# Fitting a nanobody to an archaeal DUF424 protein

This site on an archaeal DUF424 domain-containing protein poses a mixed chemical problem. Aromatic and aliphatic side chains, which favor burial, lie among acidic ones, which are costly to strip of water. A binder has to accommodate both.

The target sequence: MIYVKIHDTDEGTIIAMCDESLIGKVLEEGDLVIDLKDYSDFYVGDLVDPESIELPEHQKFNSANIVGKEAVETAIRQNLIKAENINKVMDVPYAHAYWMNPE

The starting binder, a 122-residue nanobody: QVQLQESGGGLVQPGGSLRLSCAASGFTFINVIMSWVRQAPGEGREWVSDNPQGGAITYYADSVKGRFTIARDNVKNTLYLLMDSLKSDDTAVYYCARIDYDPETPRNYYYWGQGTQVTVSS

Modelled complex:
């Protein structure tokens, strides 16, 4: 199961996605930190089955912020992000993509 | 209008600590990349740290890794830089910045605060 939250604002639209199992954890490797304990509100929205969800195309978003194996695999499968945009912390994949002019 | 106001600078001894704050207004704070950048006397600006949208992810320049911590409070619209183990080389004006991308030019925009002075003297 994964969390999906869409932030609609005047500055643009962000899709945030996170594996349910990572909520409440802090991922640290060297000086790279992903804090899903104190900042979980950004990700915790709808809890969805990654096999059944249909995500909007990336052209609907100004950015994507995605953490976790299931969330990242779902986003790749649905053409939201590309495999070459993925980084890791503690062997957990994550992606941060930014599109200034969706069209 | 975008406004960024830094505070918390001062004079400290080597090995000391400071906490910088940046009050932000005029935009949806959670949706932007926030950054700390510093400028030592007679030098160009040096990137210190980035905090992407939402606040969970942090990046640091090699010169500050393990000593500085970037964080944000999305309720108070405030960015922080916690600086520990300060050295004389950390003496600079520290700027809070908002980073945007402009598709019309191949570079990042920065919206800057006015800066806060940090002085580390022996």
């Amino acid at each position: 199961m994964i969390y999906v939250k869409i932030h609609d604002t005047d500055e643009g639209t962000i899709i945030a996605m996170c594996d349910e199992s990572l909520i409440g954890k802090v991922l640290e490797e060297g000086d790279l930190v992903i804090d899903l304990k104190d900042y979980s509100d950004f990700y915790v929205g709808d809890l969805v089955d990654p096999e059944s969800i249909e995500l909007p195309e990336h052209q609907k978003f100004n950015s994507a912020n995605i953490v976790g194996k299931e969330a990242v695999e779902t986003a790749i499968r649905q053409n939201l992000i590309k495999a070459e945009n993925i980084n890791k912390v503690m062997d957990v994949p994550y992606a941060h993509a930014y599109w200034m002019n969706p069209e | 209008q975008v406004q960024l106001q830094e505070s918390g600078g001062g004079l400290v001894q080597p090995g000391g600590s400071l906490r910088l704050s940046c009050a932000a207004s005029g935009f949806t704070f959670i949706n932007v990349i926030m950054s700390w950048v510093r400028q030592a006397p007679g030098e160009g600006r040096e990137w210190v740290s980035d905090n992407p949208q939402g606040g969970a992810i942090t990046y640091y320049a090699d010169s500050v890794k393990g000593r500085f911590t970037i964080a944000r409070d999305n309720v108070k619209n405030t960015l922080y830089l916690l600086m520990d183990s300060l050295k004389s080389d950390d003496t600079a004006v520290y700027y809070c910045a908002r980073i945007d991308y402009d598709p019309e030019t191949p570079r990042n925009y920065y919206y800057w605060g006015q800066g806060t002075q940090v002085t580390v003297s022996s």

Every structure and binding outcome here is predicted by computation rather than measured. Residues are numbered sequentially along each chain, not by an antibody scheme. Each mutant is built on and compared with the parent, meaning the best design so far.

1. Consider G55->W, which is predicted to worsen binding. It puts the largest side chain into the binder's CDR2 loop where there was none. Neither version docks reliably, so contacts cannot explain the result. The starting design remains the parent.

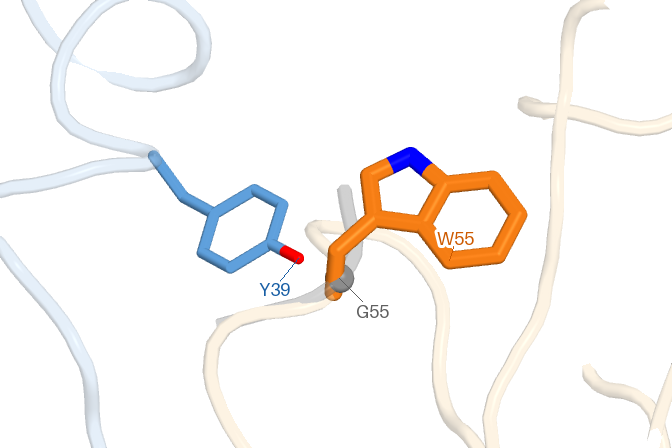
G55->W near target Y39, with the old side chain in gray, the new one in orange and target residues in blue. Throughout, dashed lines are the polar contacts of just the one model drawn; the text follows the consensus of the predictions, so the two can differ.

2. In simulations of the complex, the G54->A mutant is predicted to bind less favorably than the parent. This CDR2 replacement adds only a methyl group, and docking stays uncertain. Glycine may permit a backbone shape that alanine disfavors.

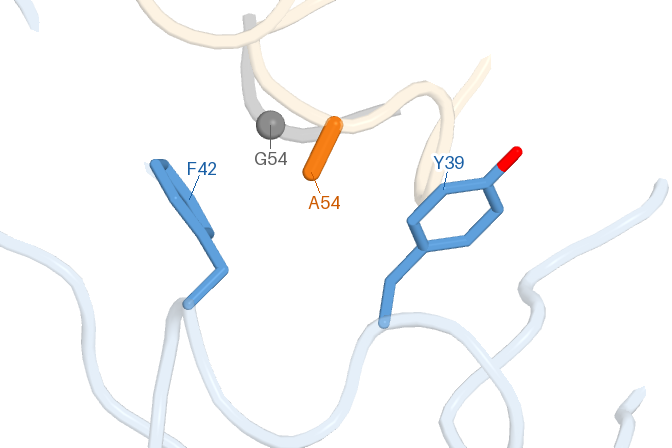
G54->A near target Y39 and F42.

3. Flagging G54->L: predicted to be looser than the parent. A larger hydrophobic side chain also fails to settle the complex, consistent with a need for glycine's flexibility or small size. G54 stays.

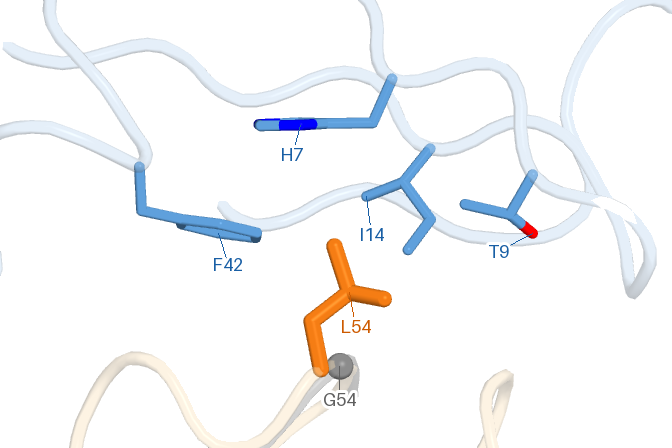
G54->L with target H7, T9, I14 and F42, the old binder overlaid on the new pose.

4. Consider G55->V, which is expected to weaken binding. Again there is no dependable interface to inspect. Valine and tryptophan differ greatly in shape, so losing glycine may be their shared cost.

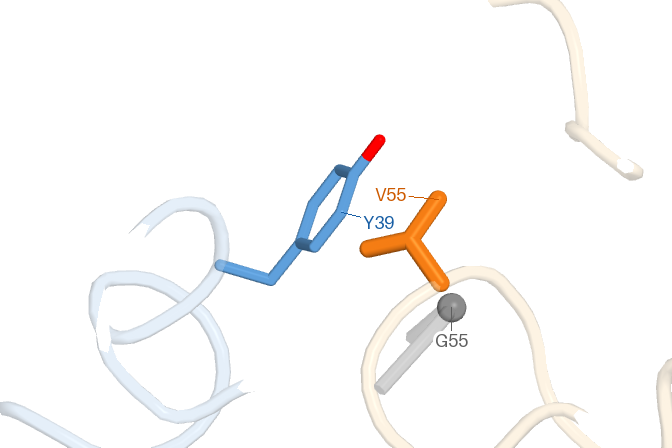
G55->V beside target Y39.

5. In simulations, I33->H + G54->M + G55->Y has less favorable predicted binding than the parent. It makes a CDR1 position more polar and enlarges both CDR2 glycines. With placement still unresolved and three replacements together, none can be singled out.

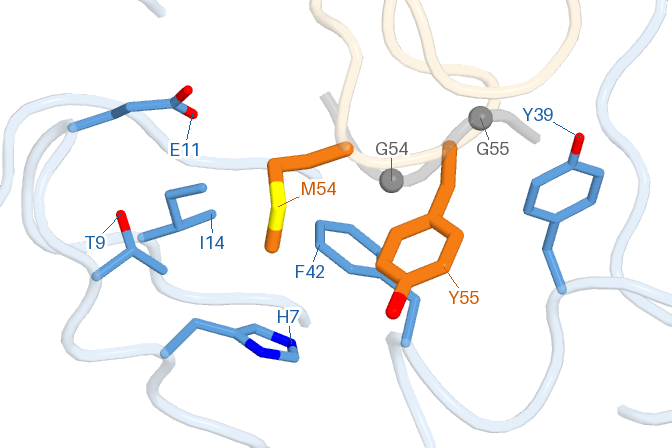
G54->M + G55->Y with target H7, T9, E11, I14, Y39 and F42.

6. Flagging N31->K + G55->V + A56->N: predicted to be looser than the parent. A positive charge in CDR1 and an amide in CDR2 do not rescue the valine tried earlier. Docking remains ambiguous, and the parent is unchanged.

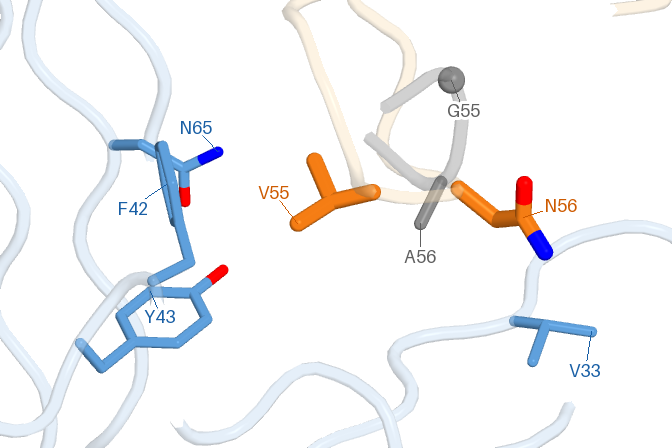
G55->V + A56->N with target V33, F42, Y43 and N65, the old binder overlaid on the new pose.

7. Consider T58->M, which greatly improves predicted binding. The nanobody now takes a well-defined position. M58, in CDR2, forms a backbone-to-backbone hydrogen bond with V33 on a target strand and rests against target V33 and Y39. Threonine has the same backbone groups, so the likely difference is methionine's longer, flexible, nonpolar side chain, which can cover that hydrophobic patch and steady the pairing. This mutant becomes the parent.

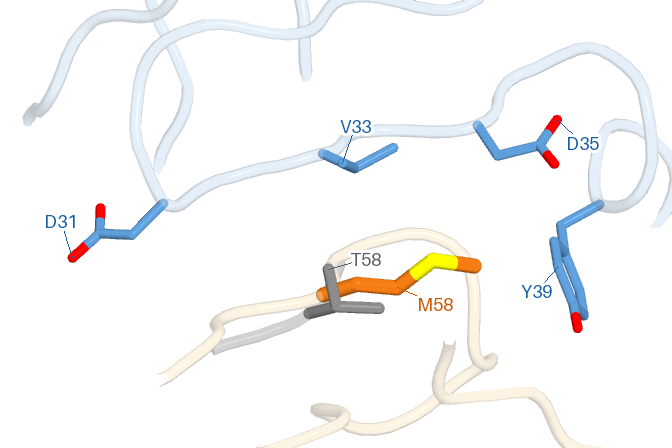
T58->M with target D31, V33, D35 and Y39.

8. In simulations, G55->Y + I57->L + Y101->N is computed to bind far less favorably than the parent. In the parent, G55 grazes target Y39, I57 lies against target I34 and Y94, and Y101 in CDR3 meets target Y98. The mutant no longer docks reliably. Crowding in CDR2 or lost aromatic packing could be responsible, and all three replacements are dropped.

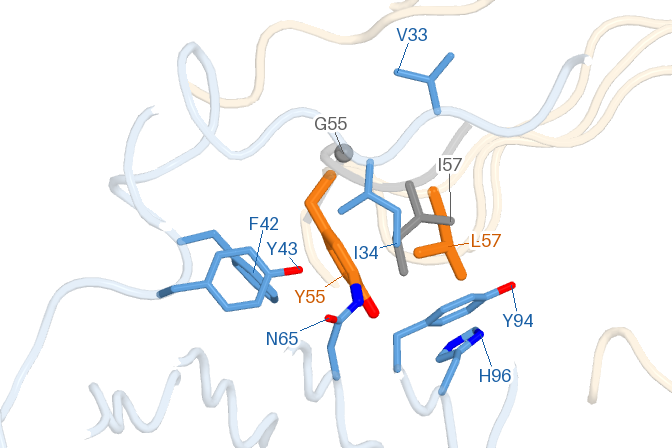
G55->Y + I57->L with target V33, I34, F42, Y43, N65, Y94 and H96.

9. Flagging P103->H: predicted to be tighter than the parent. The CDR3 proline only brushes target Y98 and M100. Histidine hydrogen-bonds to target N85, sits against target N85, A97 and Y98, and pairs its backbone with that of Y98. The neighboring binder residue E104 gains a hydrogen bond and packing with target W99. Removing proline frees a backbone NH and loosens the loop's geometry, which may help as much as the new ring does. H103 is carried forward.

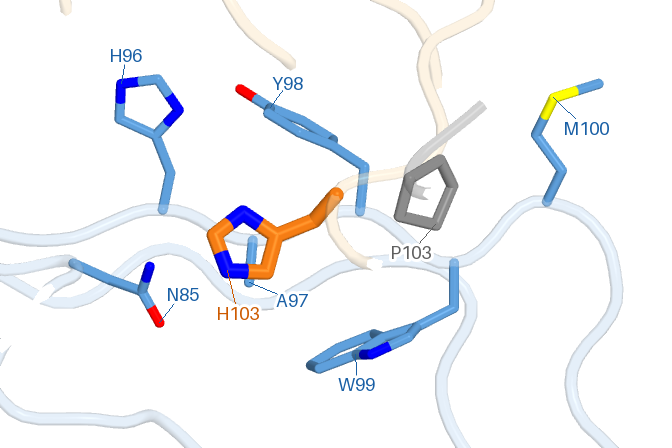
P103->H with target N85, H96, A97, Y98, W99 and M100.

10. Consider N31->A, which leaves predicted binding about the same. In CDR1, asparagine hydrogen-bonds to target T9 and touches target I14, whereas alanine leans on target T9 and E11. Target E11 also gains packing from binder V32 and a salt bridge with binder R98, but loses its hydrogen bonds and packing with binder T28. The trades appear to cancel, and the parent stays.

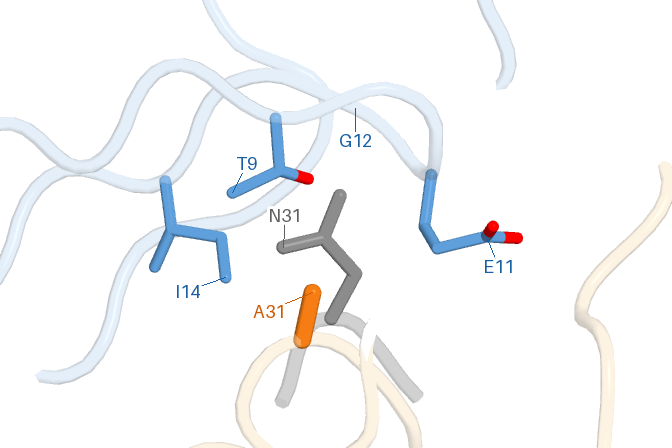
N31->A with target T9, E11, G12 and I14.

11. In simulations, N31->A + P52->S + I57->T is predicted to bind more favorably than the parent. A31 rests on target T9, giving up asparagine's hydrogen bond there and its contact with target I14. In CDR2, position 52 stays peripheral, skimming target H96 and Y98 as proline and target N65 and H96 as serine. T57, branched like isoleucine but smaller and more polar, keeps target I34 and adds target H96. Elsewhere, binder V32 and Y60 gain packing on target E11 and D31, respectively. Binder T28 and I30 lose packing on target E11 and F42, and binder Q53 loses a backbone hydrogen bond to target N65. Since N31->A alone is neutral, the benefit probably involves one or both CDR2 replacements. All three enter the parent.

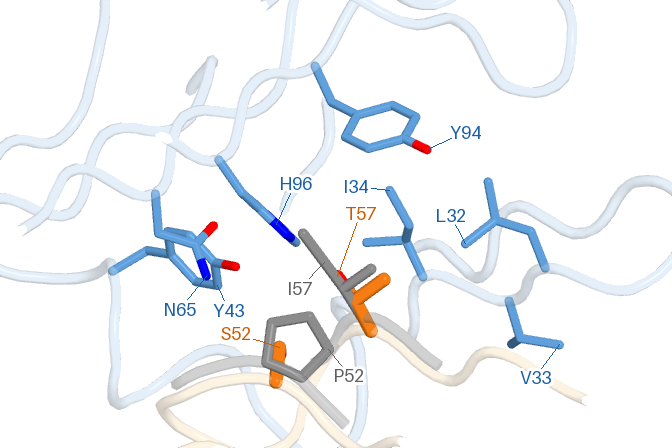
P52->S + I57->T with target L32, V33, I34, Y43, N65, Y94 and H96.

12. Flagging T28->Y: expected to be looser than the parent. This CDR1 threonine touches target T9 and holds target E11 through both backbone and side-chain hydrogen bonds. Tyrosine keeps the backbone bond and spreads over target T9, D10 and E11, while binder I30 regains target F42. The added packing apparently cannot repay the lost side-chain bond, so T28 stays.

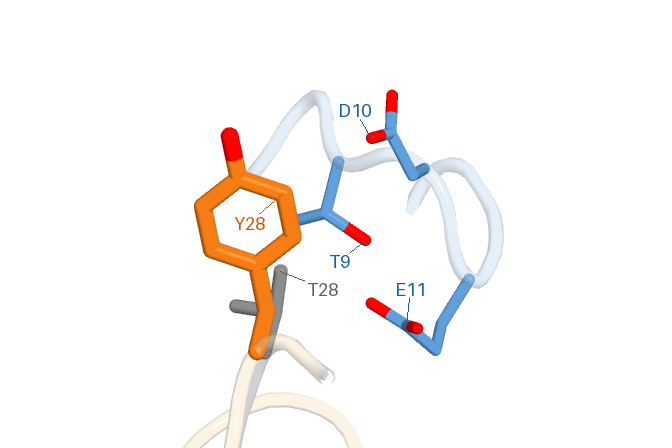
T28->Y with target T9, D10 and E11.

13. Consider F27->V + Q53->R + A56->L, which sharply worsens predicted binding. In the parent, F27 in CDR1 hardly reaches target E11, but the CDR2 residues are well engaged. Q53 contacts target I14 and hydrogen-bonds to target S63, and A56 pairs its backbone with target D35 while nestling against target Y39 and Y43. The mutant has no settled placement and is discarded. Larger side chains may overfill this region, though no replacement is tested alone.

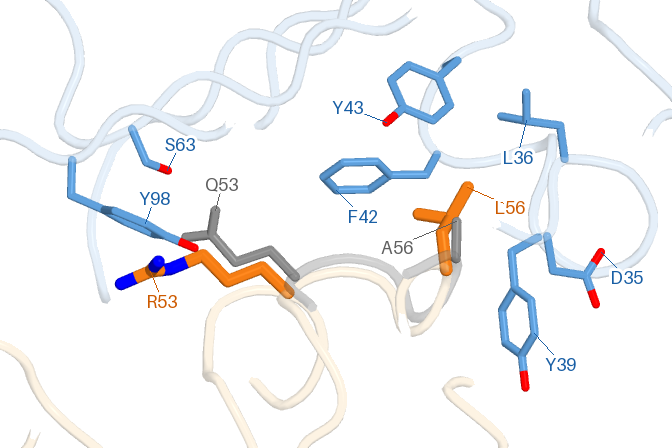
Q53->R + A56->L with target D35, L36, Y39, F42, Y43, S63 and Y98.

14. In simulations, I99->T is expected to bind about as favorably as the parent. Neither residue at this CDR3 position keeps a lasting contact with the target, which plausibly explains why the added polarity matters little. The parent retains I99.

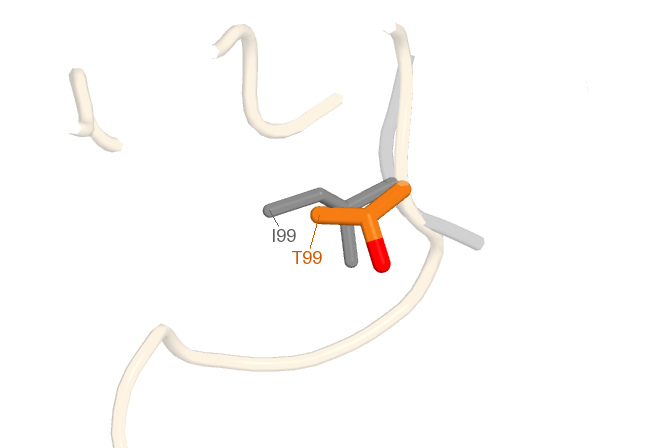
I99->T, with no target residue near enough to draw.

15. Flagging G54->L + T57->V + H103->P: predicted to be far looser than the parent. Beforehand, G54 lightly touches target Y39 and F42, T57 meets target I34 and H96, and H103, in this parent, lies against target M100. Afterward, docking is unreliable. Leucine at 54 and proline at 103 each fare worse in earlier comparisons, so both are suspects, while valine's effect is unknown. None is kept.

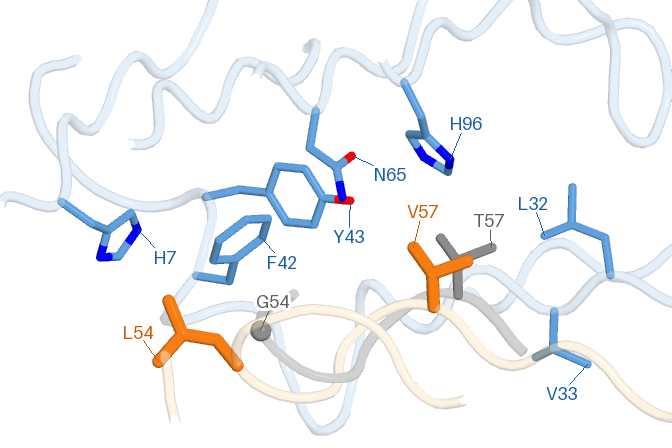
G54->L + T57->V with target H7, L32, V33, F42, Y43, N65 and H96.

16. Consider T28->N, which is computed to weaken binding. Asparagine contacts target T9 and E11 and preserves the backbone hydrogen bond to E11, but loses the side-chain one. Binder I30 gains target F42, while binder V32 and Y60 lose their packing on target E11 and D31. As with tyrosine, the result suggests that the exact reach of threonine's hydroxyl matters more than polarity alone. The parent stands.

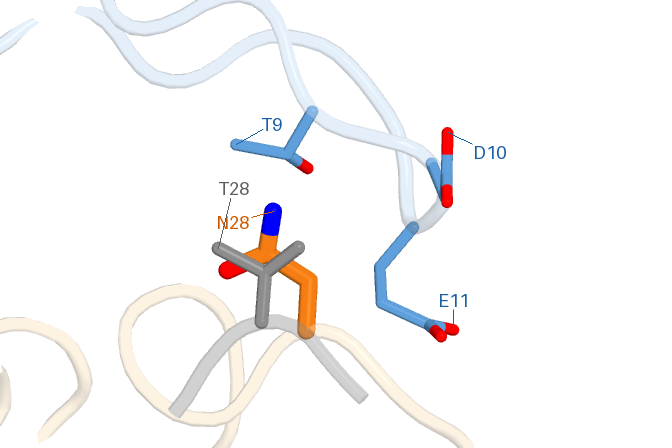
T28->N with target T9, D10 and E11.

The best design overall is mutant 11, predicted to bind far better than the start. It carries N31->A + P52->S + I57->T + T58->M + P103->H.

Its sequence: QVQLQESGGGLVQPGGSLRLSCAASGFTFIAVIMSWVRQAPGEGREWVSDNSQGGATMYYADSVKGRFTIARDNVKNTLYLLMDSLKSDDTAVYYCARIDYDHETPRNYYYWGQGTQVTVSS

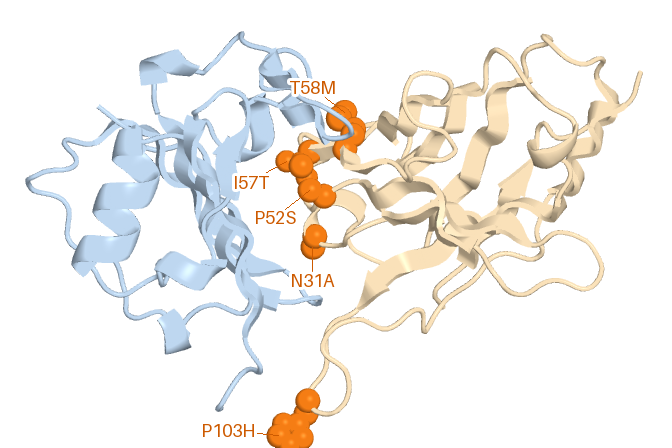
The whole final complex, with the target in pale blue, the binder in pale orange and side chains that differ from the start as orange spheres.

For this target, the predictions favor backbone pairing supported by side-chain packing. Binder A56, M58 and framework Y60 pair with the backbones of target D35, V33 and D31, respectively. Position 58 does better with long, nonpolar methionine covering target V33 and Y39. Beside it, the best design has a small alanine at 56 against the target's tyrosines, a compact threonine at 57, and a glutamine at 53 that hydrogen-bonds to target S63, although their individual contributions are untested.

In the other loops, the predictions favor threonine at 28, for its hydrogen bond to target E11, and histidine over proline at 103. Hydrophobic I33 and aromatic Y101 on the binder cover target Y98, while positions 31 and 99 tolerate the smaller residues tried. The predictions argue against replacing the glycines at 54 and 55, enlarging 53 and 56 together, or trading a well-placed hydrogen bond at 28 for more contact area.